Q: What is the starting design, and how does it sit on its target?

The target, replication protein RepA from a Candidatus Woesearchaeota archaeon: MPEMQTSMEAVRLNPLIPAYKEKFIKDIKKEDIKLAVSGIIVSKDNGKIVIDDTTGNIPVEIETELEMNKFVRVFGVLIPYDDGFEVQGHIIQDLSELDIEKYMKVKALLQ

The starting binder, a nanobody: QVQLQESGGGSVQAGGSLKLSCAASGRTDNIVAIGWFRQAPGQDREFVATILWAGLPRYADSVKGRFTISRDNAKNTGYLQMNSLKPEDTAVYYCAARDPYTYYRGGGYGYWGQGTQVTVSS

The predicted pose of the binder on its target:
Amino acid sequence: MPEMQTSMEAVRLNPLIPAYKEKFIKDIKKEDIKLAVSGIIVSKDNGKIVIDDTTGNIPVEIETELEMNKFVRVFGVLIPYDDGFEVQGHIIQDLSELDIEKYMKVKALLQ
Amino acid sequence: QVQLQESGGGSVQAGGSLKLSCAASGRTDNIVAIGWFRQAPGQDREFVATILWAGLPRYADSVKGRFTISRDNAKNTGYLQMNSLKPEDTAVYYCAARDPYTYYRGGGYGYWGQGTQVTVSS
């Protein structure tokens, strides 16, 4: 891929798509639209997972080969309900090779 | 079914330490989180700490920096190391566990131990 061509193209085509907001589950609000959440897969069933970041848990609609107990980051769109939230997942990253506690501490400092 | 058994409670003077254990038996392959809760007489049960089986801990503000939760997945055992104990920490401490089914239904902790008494004298 010609990276230098794409660098000039990227500036000229600078995307207007809002960046995903990194959130702890406890801090999710109905006004959030595109978000990223990181946590442990604690349940998996038929195109849906539940992730838990110890501040809360949230269902995510996403197909994935990743198994329970993996540490993941999910990017998606918030779906608010009267009694909670769900994420329509677009991207899931396996972060299990990272130091999970350090990752979550850095995340807390950058909030 | 999962059975939880706490141990390690007892009496100590303020400033002392205790280590609680929570041994899980039965269908332990389904455990995804261990939690510790406590209840003093005349008070509601309160959250103390939780650890996801993959190793991510969280603490109540009242114990942060003094208590450390850990787990040994090979022994199906969770631990709560309690340092710098204060009389306010006096309570019955309960171990609790979650499985994927309780998360799917949006429930809380589905399995509870019988509790172990911790008494901290001034």

A: Numbering is sequential along each chain, not an antibody scheme. Every structure and outcome here is a computer prediction, with no laboratory measurement behind it.

The binder's CDR1 sets V32 against target V42. In CDR2, L52 and A54 meet target I40, L56 lies between target T54 and I100, and R58 hydrogen-bonds to the backbone of target T54. In CDR3, P100 meets target S43 and M68, while Y103 lies against target V42, V50 and N57 and hydrogen-bonds to target D52.

Q: Binder P57 rests against target E101. What consequence does P57→T have for binding?

A: Predicted binding becomes stronger, and this candidate becomes the running best. Threonine only grazes target T54 and E101. Binder W53 gains contact with target N69, while binder L56 leaves target I100. Removing proline's ring may let CDR2 settle differently.

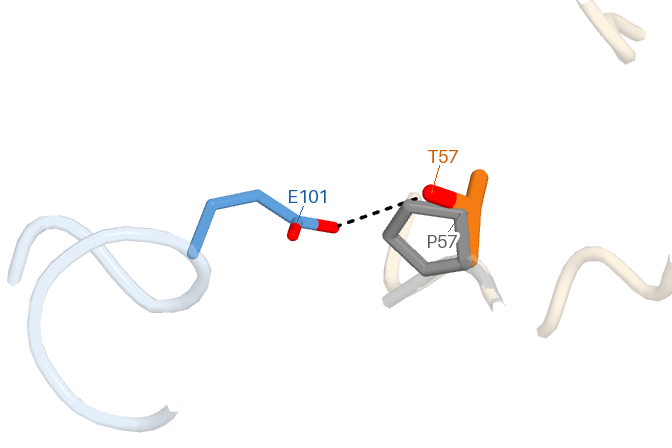
P57→T beside target E101, with the old side chain gray, the new one orange and target residues blue. Dashes in these pictures mark polar contacts in a single prediction; the text counts only contacts that most of the models share.

Q: Binder R105, in CDR3, has no lasting contact with the target. Does R105→P make a weaker binder?

A: Not weaker; it is predicted to be much stronger, and the change is kept. Proline makes no lasting contact either, but the pose shifts. Binder L56 regains target I100, R58 adds a hydrogen bond to target T54, and R98 reaches target G56, while contacts with target N69, M104 and M68 lapse. Proline may favor a loop shape that presents other residues better.

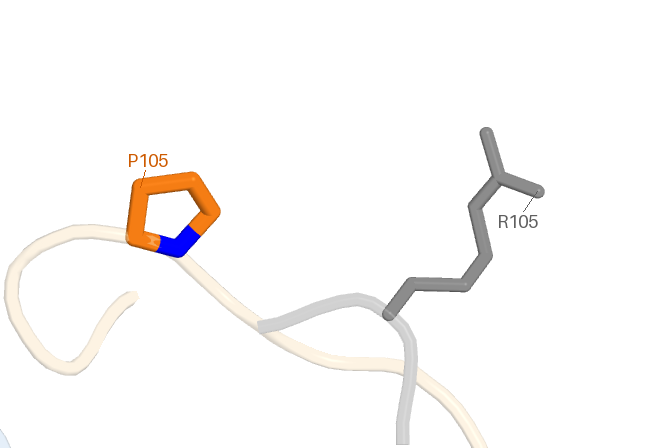
R105→P, with the old binder laid onto the new pose and no target residue near enough to draw.

Q: Binder R58 hydrogen-bonds to target T54, backbone included, and touches T55. Explain what R58→H does.

A: It greatly impairs predicted binding, so arginine stays. Histidine still touches target T54 but loses the hydrogen bonds and T55. It probably lacks the reach and the array of donors this loop needs.

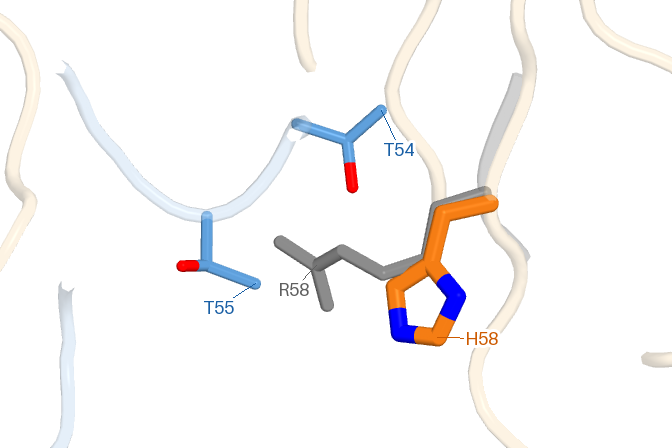
R58→H with target T54 and T55.

Q: Binder G107 skims target K26, T55 and G56. What follows from G107→E?

A: Predicted binding is about unchanged, and the running best keeps glycine. Glutamate lies against target K26, but no salt bridge appears. Opposite charges that are merely neighbors seem to add little here.

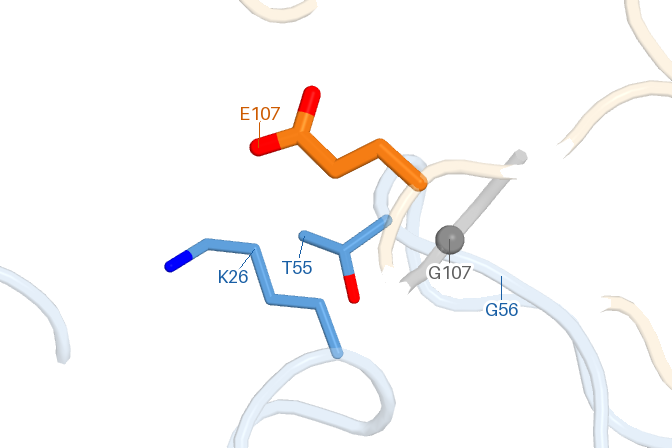
G107→E with target K26, T55 and G56.

Q: Binder A54 touches target I40. Might A54→S weaken binding?

A: No, the prediction is stronger binding, and serine carries forward. It touches target I40 just as alanine does, and binder P100 loses its contact with target S43. These contacts do not explain the gain.

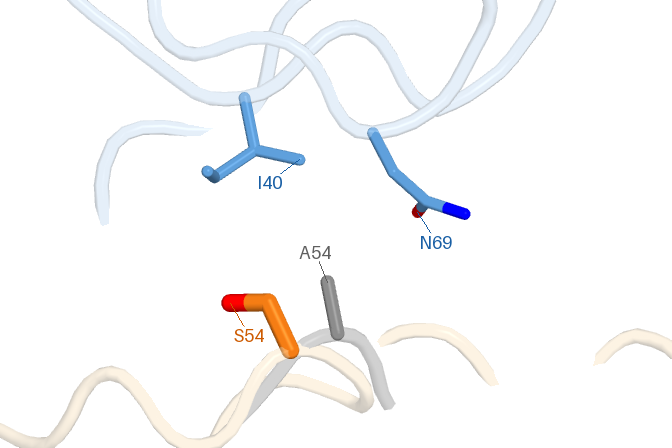
A54→S with target I40 and N69.

Q: Binder P100 now rests on target V42, and binder G108 has no regular contact. Explain what P100→Q/G108→S does.

A: It enhances predicted binding, and both changes join the running best. Glutamine hydrogen-bonds to the backbone of target V42, which proline cannot do, while S108 stays out of contact. That bond is a plausible cause, but neither change is tested alone.

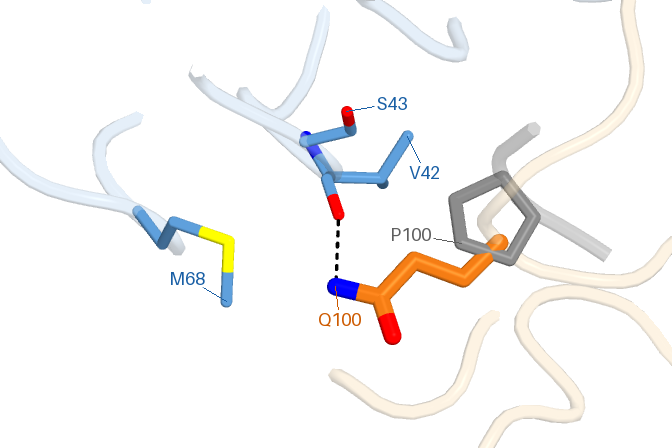
P100→Q with target V42, S43 and M68.

Q: Binder L56 sits against target T54 and I100. What consequence does L56→R have?

A: Predicted binding becomes much weaker, and leucine stays. The candidate has no reliable placement on the target, so its contacts cannot be read. A long, charged side chain probably fits poorly in a largely nonpolar spot.

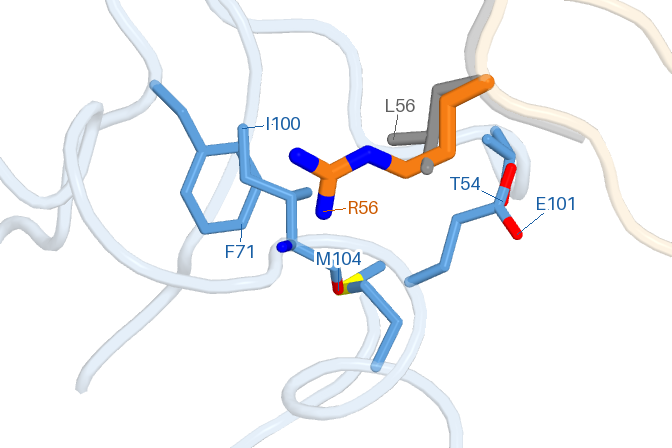
L56→R laid onto the earlier design's pose, with target T54, F71, I100, E101 and M104.

Q: Besides L56 against target T54 and I100, the binder has T102, whose backbone hydrogen-bonds to target N57. Is L56→N/T102→L a weaker binder?

A: Yes, far weaker in the prediction, and neither change is kept. Again the binding position is uncertain. Asparagine puts a polar amide in place of leucine's hydrocarbon tip, which may be costly, but T102→L could contribute too.

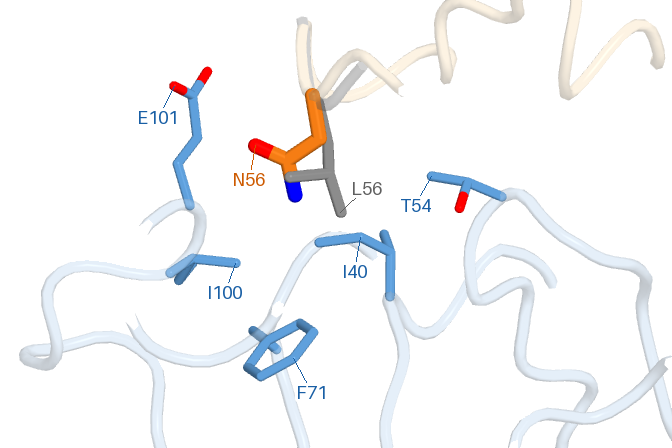
L56→N laid onto the earlier design's pose, with target I40, T54, F71, I100 and E101.

Q: In the running best, binder P105 now touches target D83. Explain what P105→Y does.

A: It sharply impairs modelled binding, so proline remains. Tyrosine finds no lasting contact, and the pose shifts. Binder Q100 gains target M68, and Y103 gains target V42 and V50. However, binder V32 loses target D52, and W53 loses both target V42 and a hydrogen bond to target N69. With arginine and tyrosine both faring worse, proline's backbone constraint looks important.

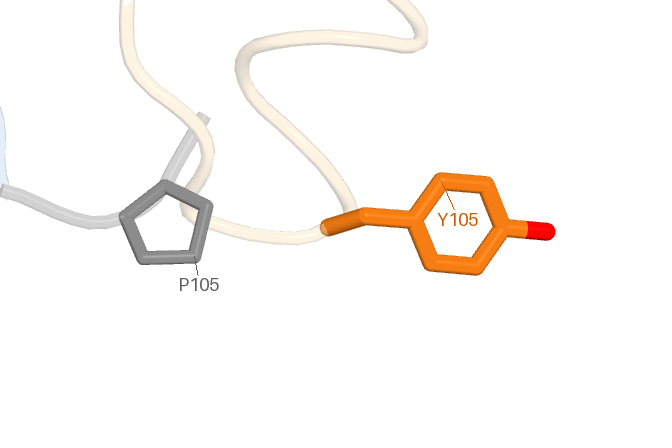
P105→Y, with the old binder laid onto the new pose and no target residue near enough to draw.

Q: Binder Q100 hydrogen-bonds to the backbone of target V42. What is the effect of Q100→E?

A: Predicted binding becomes much weaker, and glutamine is retained. Glutamate only brushes target V42, S43, V50 and N57. Binder D99 gains a backbone hydrogen bond to target N57, but W53's bond to target N69 and Y103's contact with target I58 disappear. Glutamate has glutamine's shape without its amide donor, and its charge may also be unwelcome here.

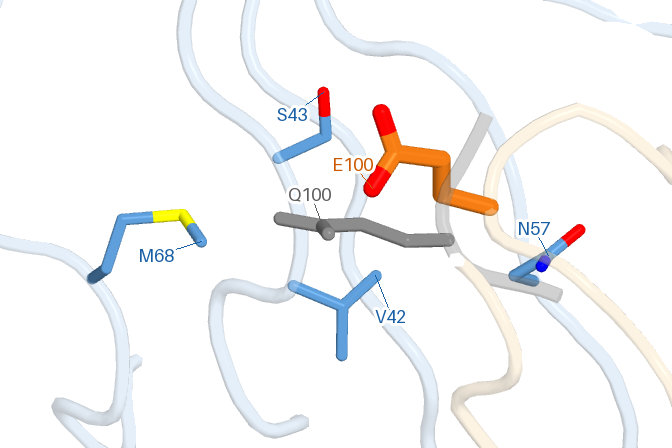
Q100→E with target V42, S43, N57 and M68.

Q: Binder V32 lies against target V42 and D52. Would V32→G weaken binding?

A: Yes, by a wide margin in the prediction, so valine stays. Glycine holds no contact, and binder W53 loses target V42 and its bond to N69. New contacts from binder Q100 to target V42 and from Y101 to target S43 do not compensate. Valine probably fills space and helps position W53.

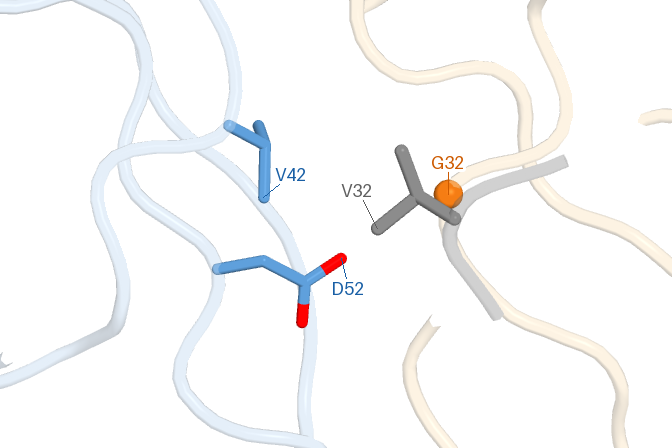
V32→G with target V42 and D52.

Q: Binder W53 touches target V42 and hydrogen-bonds to N69. Binder Y103 now lies among target N57, I58, P59 and G84, and hydrogen-bonds to the backbone of F85. Explain what W53→Q/Y103→I does.

A: It impairs predicted binding, and the running best stands. Q53 has no regular contact, while I103 touches only target V50 and P59. Losing aromatic surface and hydrogen bonds is the likely cause, though each change's share is unknown.

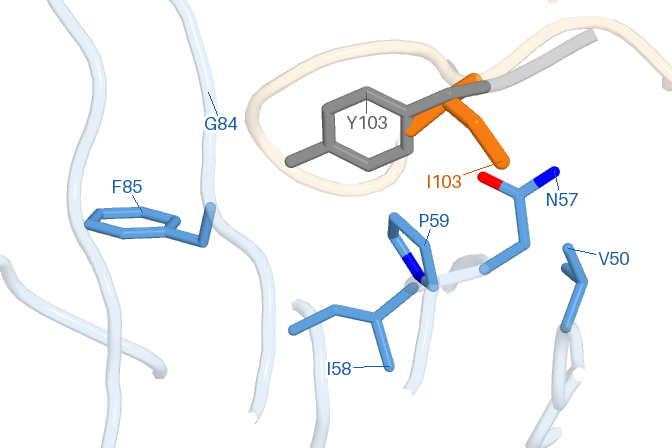
Y103→I with target V50, N57, I58, P59, G84 and F85.

Q: Back at binder L56, between target T54 and I100, what consequence does L56→T have?

A: Computed binding becomes far weaker, and the change is dropped. Threonine keeps target T54 but not I100. Binder T57 gains a hydrogen bond to target E101, yet V32 loses target D52, and W53 loses target V42 and N69. Threonine seems too short to bridge this spot.

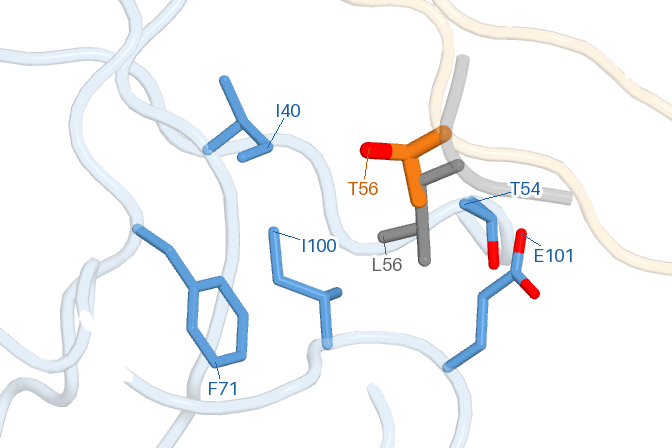
L56→T with target I40, T54, F71, I100 and E101.

Q: With binder L56 on target T54 and I100, and binder Y103 spanning target N57 to F85, does L56→Y/Y103→S give a weaker binder?

A: Yes, a much weaker one is predicted, and both changes are discarded. No dependable binding arrangement emerges. Serine is probably too small to replace tyrosine, but this pair cannot separate that from the added bulk at binder position 56.

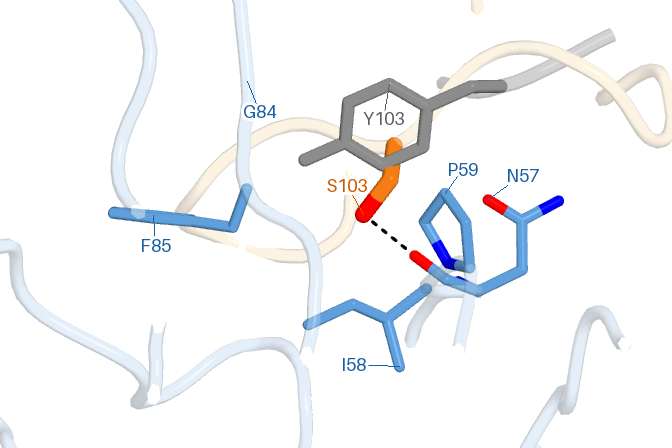
Y103→S with target N57, I58, P59, G84 and F85.

Q: Binder Y103 touches target N57, I58, P59 and G84 and bonds to the F85 backbone. Explain what Y103→L does alone.

A: It severely impairs predicted binding, so tyrosine stays. Like isoleucine, leucine touches only target V50 and P59, and the same V32 and W53 contacts lapse as with L56→T. Hydrophobicity alone seems insufficient without the ring and a hydroxyl that reaches target F85.

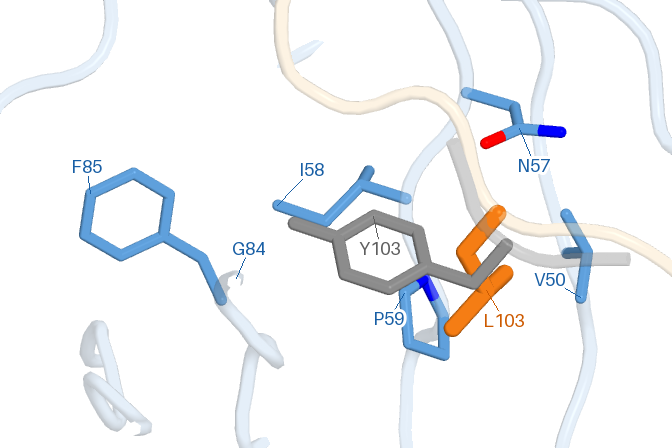
Y103→L with target V50, N57, I58, P59, G84 and F85.

Q: And what follows from L56→Y by itself, where leucine meets target T54 and I100?

A: Predicted binding becomes much weaker, and leucine is kept. Tyrosine holds both contacts and adds target E101 and M104. But binder V32 loses target D52, and W53 loses target V42 and its hydrogen bond to N69, though it still touches N69. The larger ring may push CDR2 out of place, so more local contact need not mean a better fit.

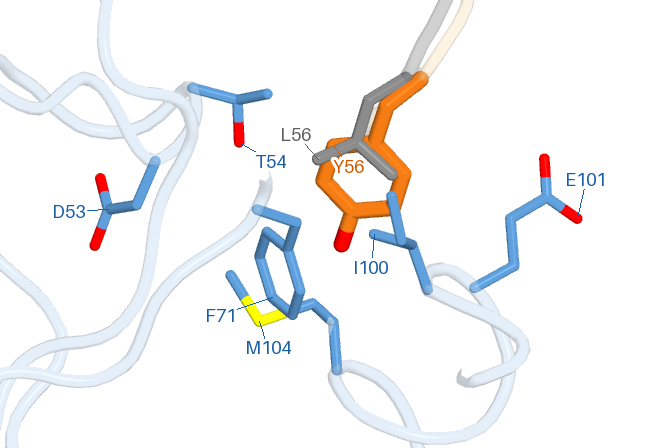
L56→Y with target D53, T54, F71, I100, E101 and M104.

Q: Which design is best overall?

A: The one carrying A54→S/P57→T/P100→Q/R105→P/G108→S. It is predicted to bind far better than the start, with a confidently modelled interface.

Its sequence: QVQLQESGGGSVQAGGSLKLSCAASGRTDNIVAIGWFRQAPGQDREFVATILWSGLTRYADSVKGRFTISRDNAKNTGYLQMNSLKPEDTAVYYCAARDQYTYYPGGSYGYWGQGTQVTVSS

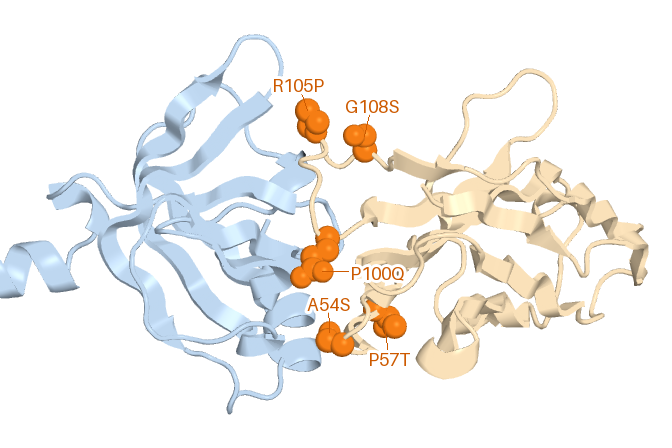
The final complex, with the target pale blue, the binder pale orange and side chains that differ from the start as orange spheres.

Q: What does this target want from a binder?

A: The predictions favor closely fitted nonpolar side chains combined with hydrogen bonds to the target's backbone. Binder position 56 suits leucine between target T54 and I100, and position 32 suits valine against target V42 and D52. Arginine at binder position 58 bonds to target T54, glutamine at 100 to the backbone of target V42, and tyrosine at 103 to that of target F85. Proline is favored at binder position 105, probably for loop shape, and T57 and S54 help for less clear reasons.

Other modelled contacts are not tested by a single change. Binder L52 covers target I40, W53 engages target V42 and N69, R98 forms a salt bridge with target D52, and the T102 and Y104 backbones bond to target N57.

On the binder, the predictions argue against charged, shorter or bulkier side chains at 56, glycine at 32, histidine at 58, glutamate at 100, an aliphatic side chain at 103 and tyrosine at 105.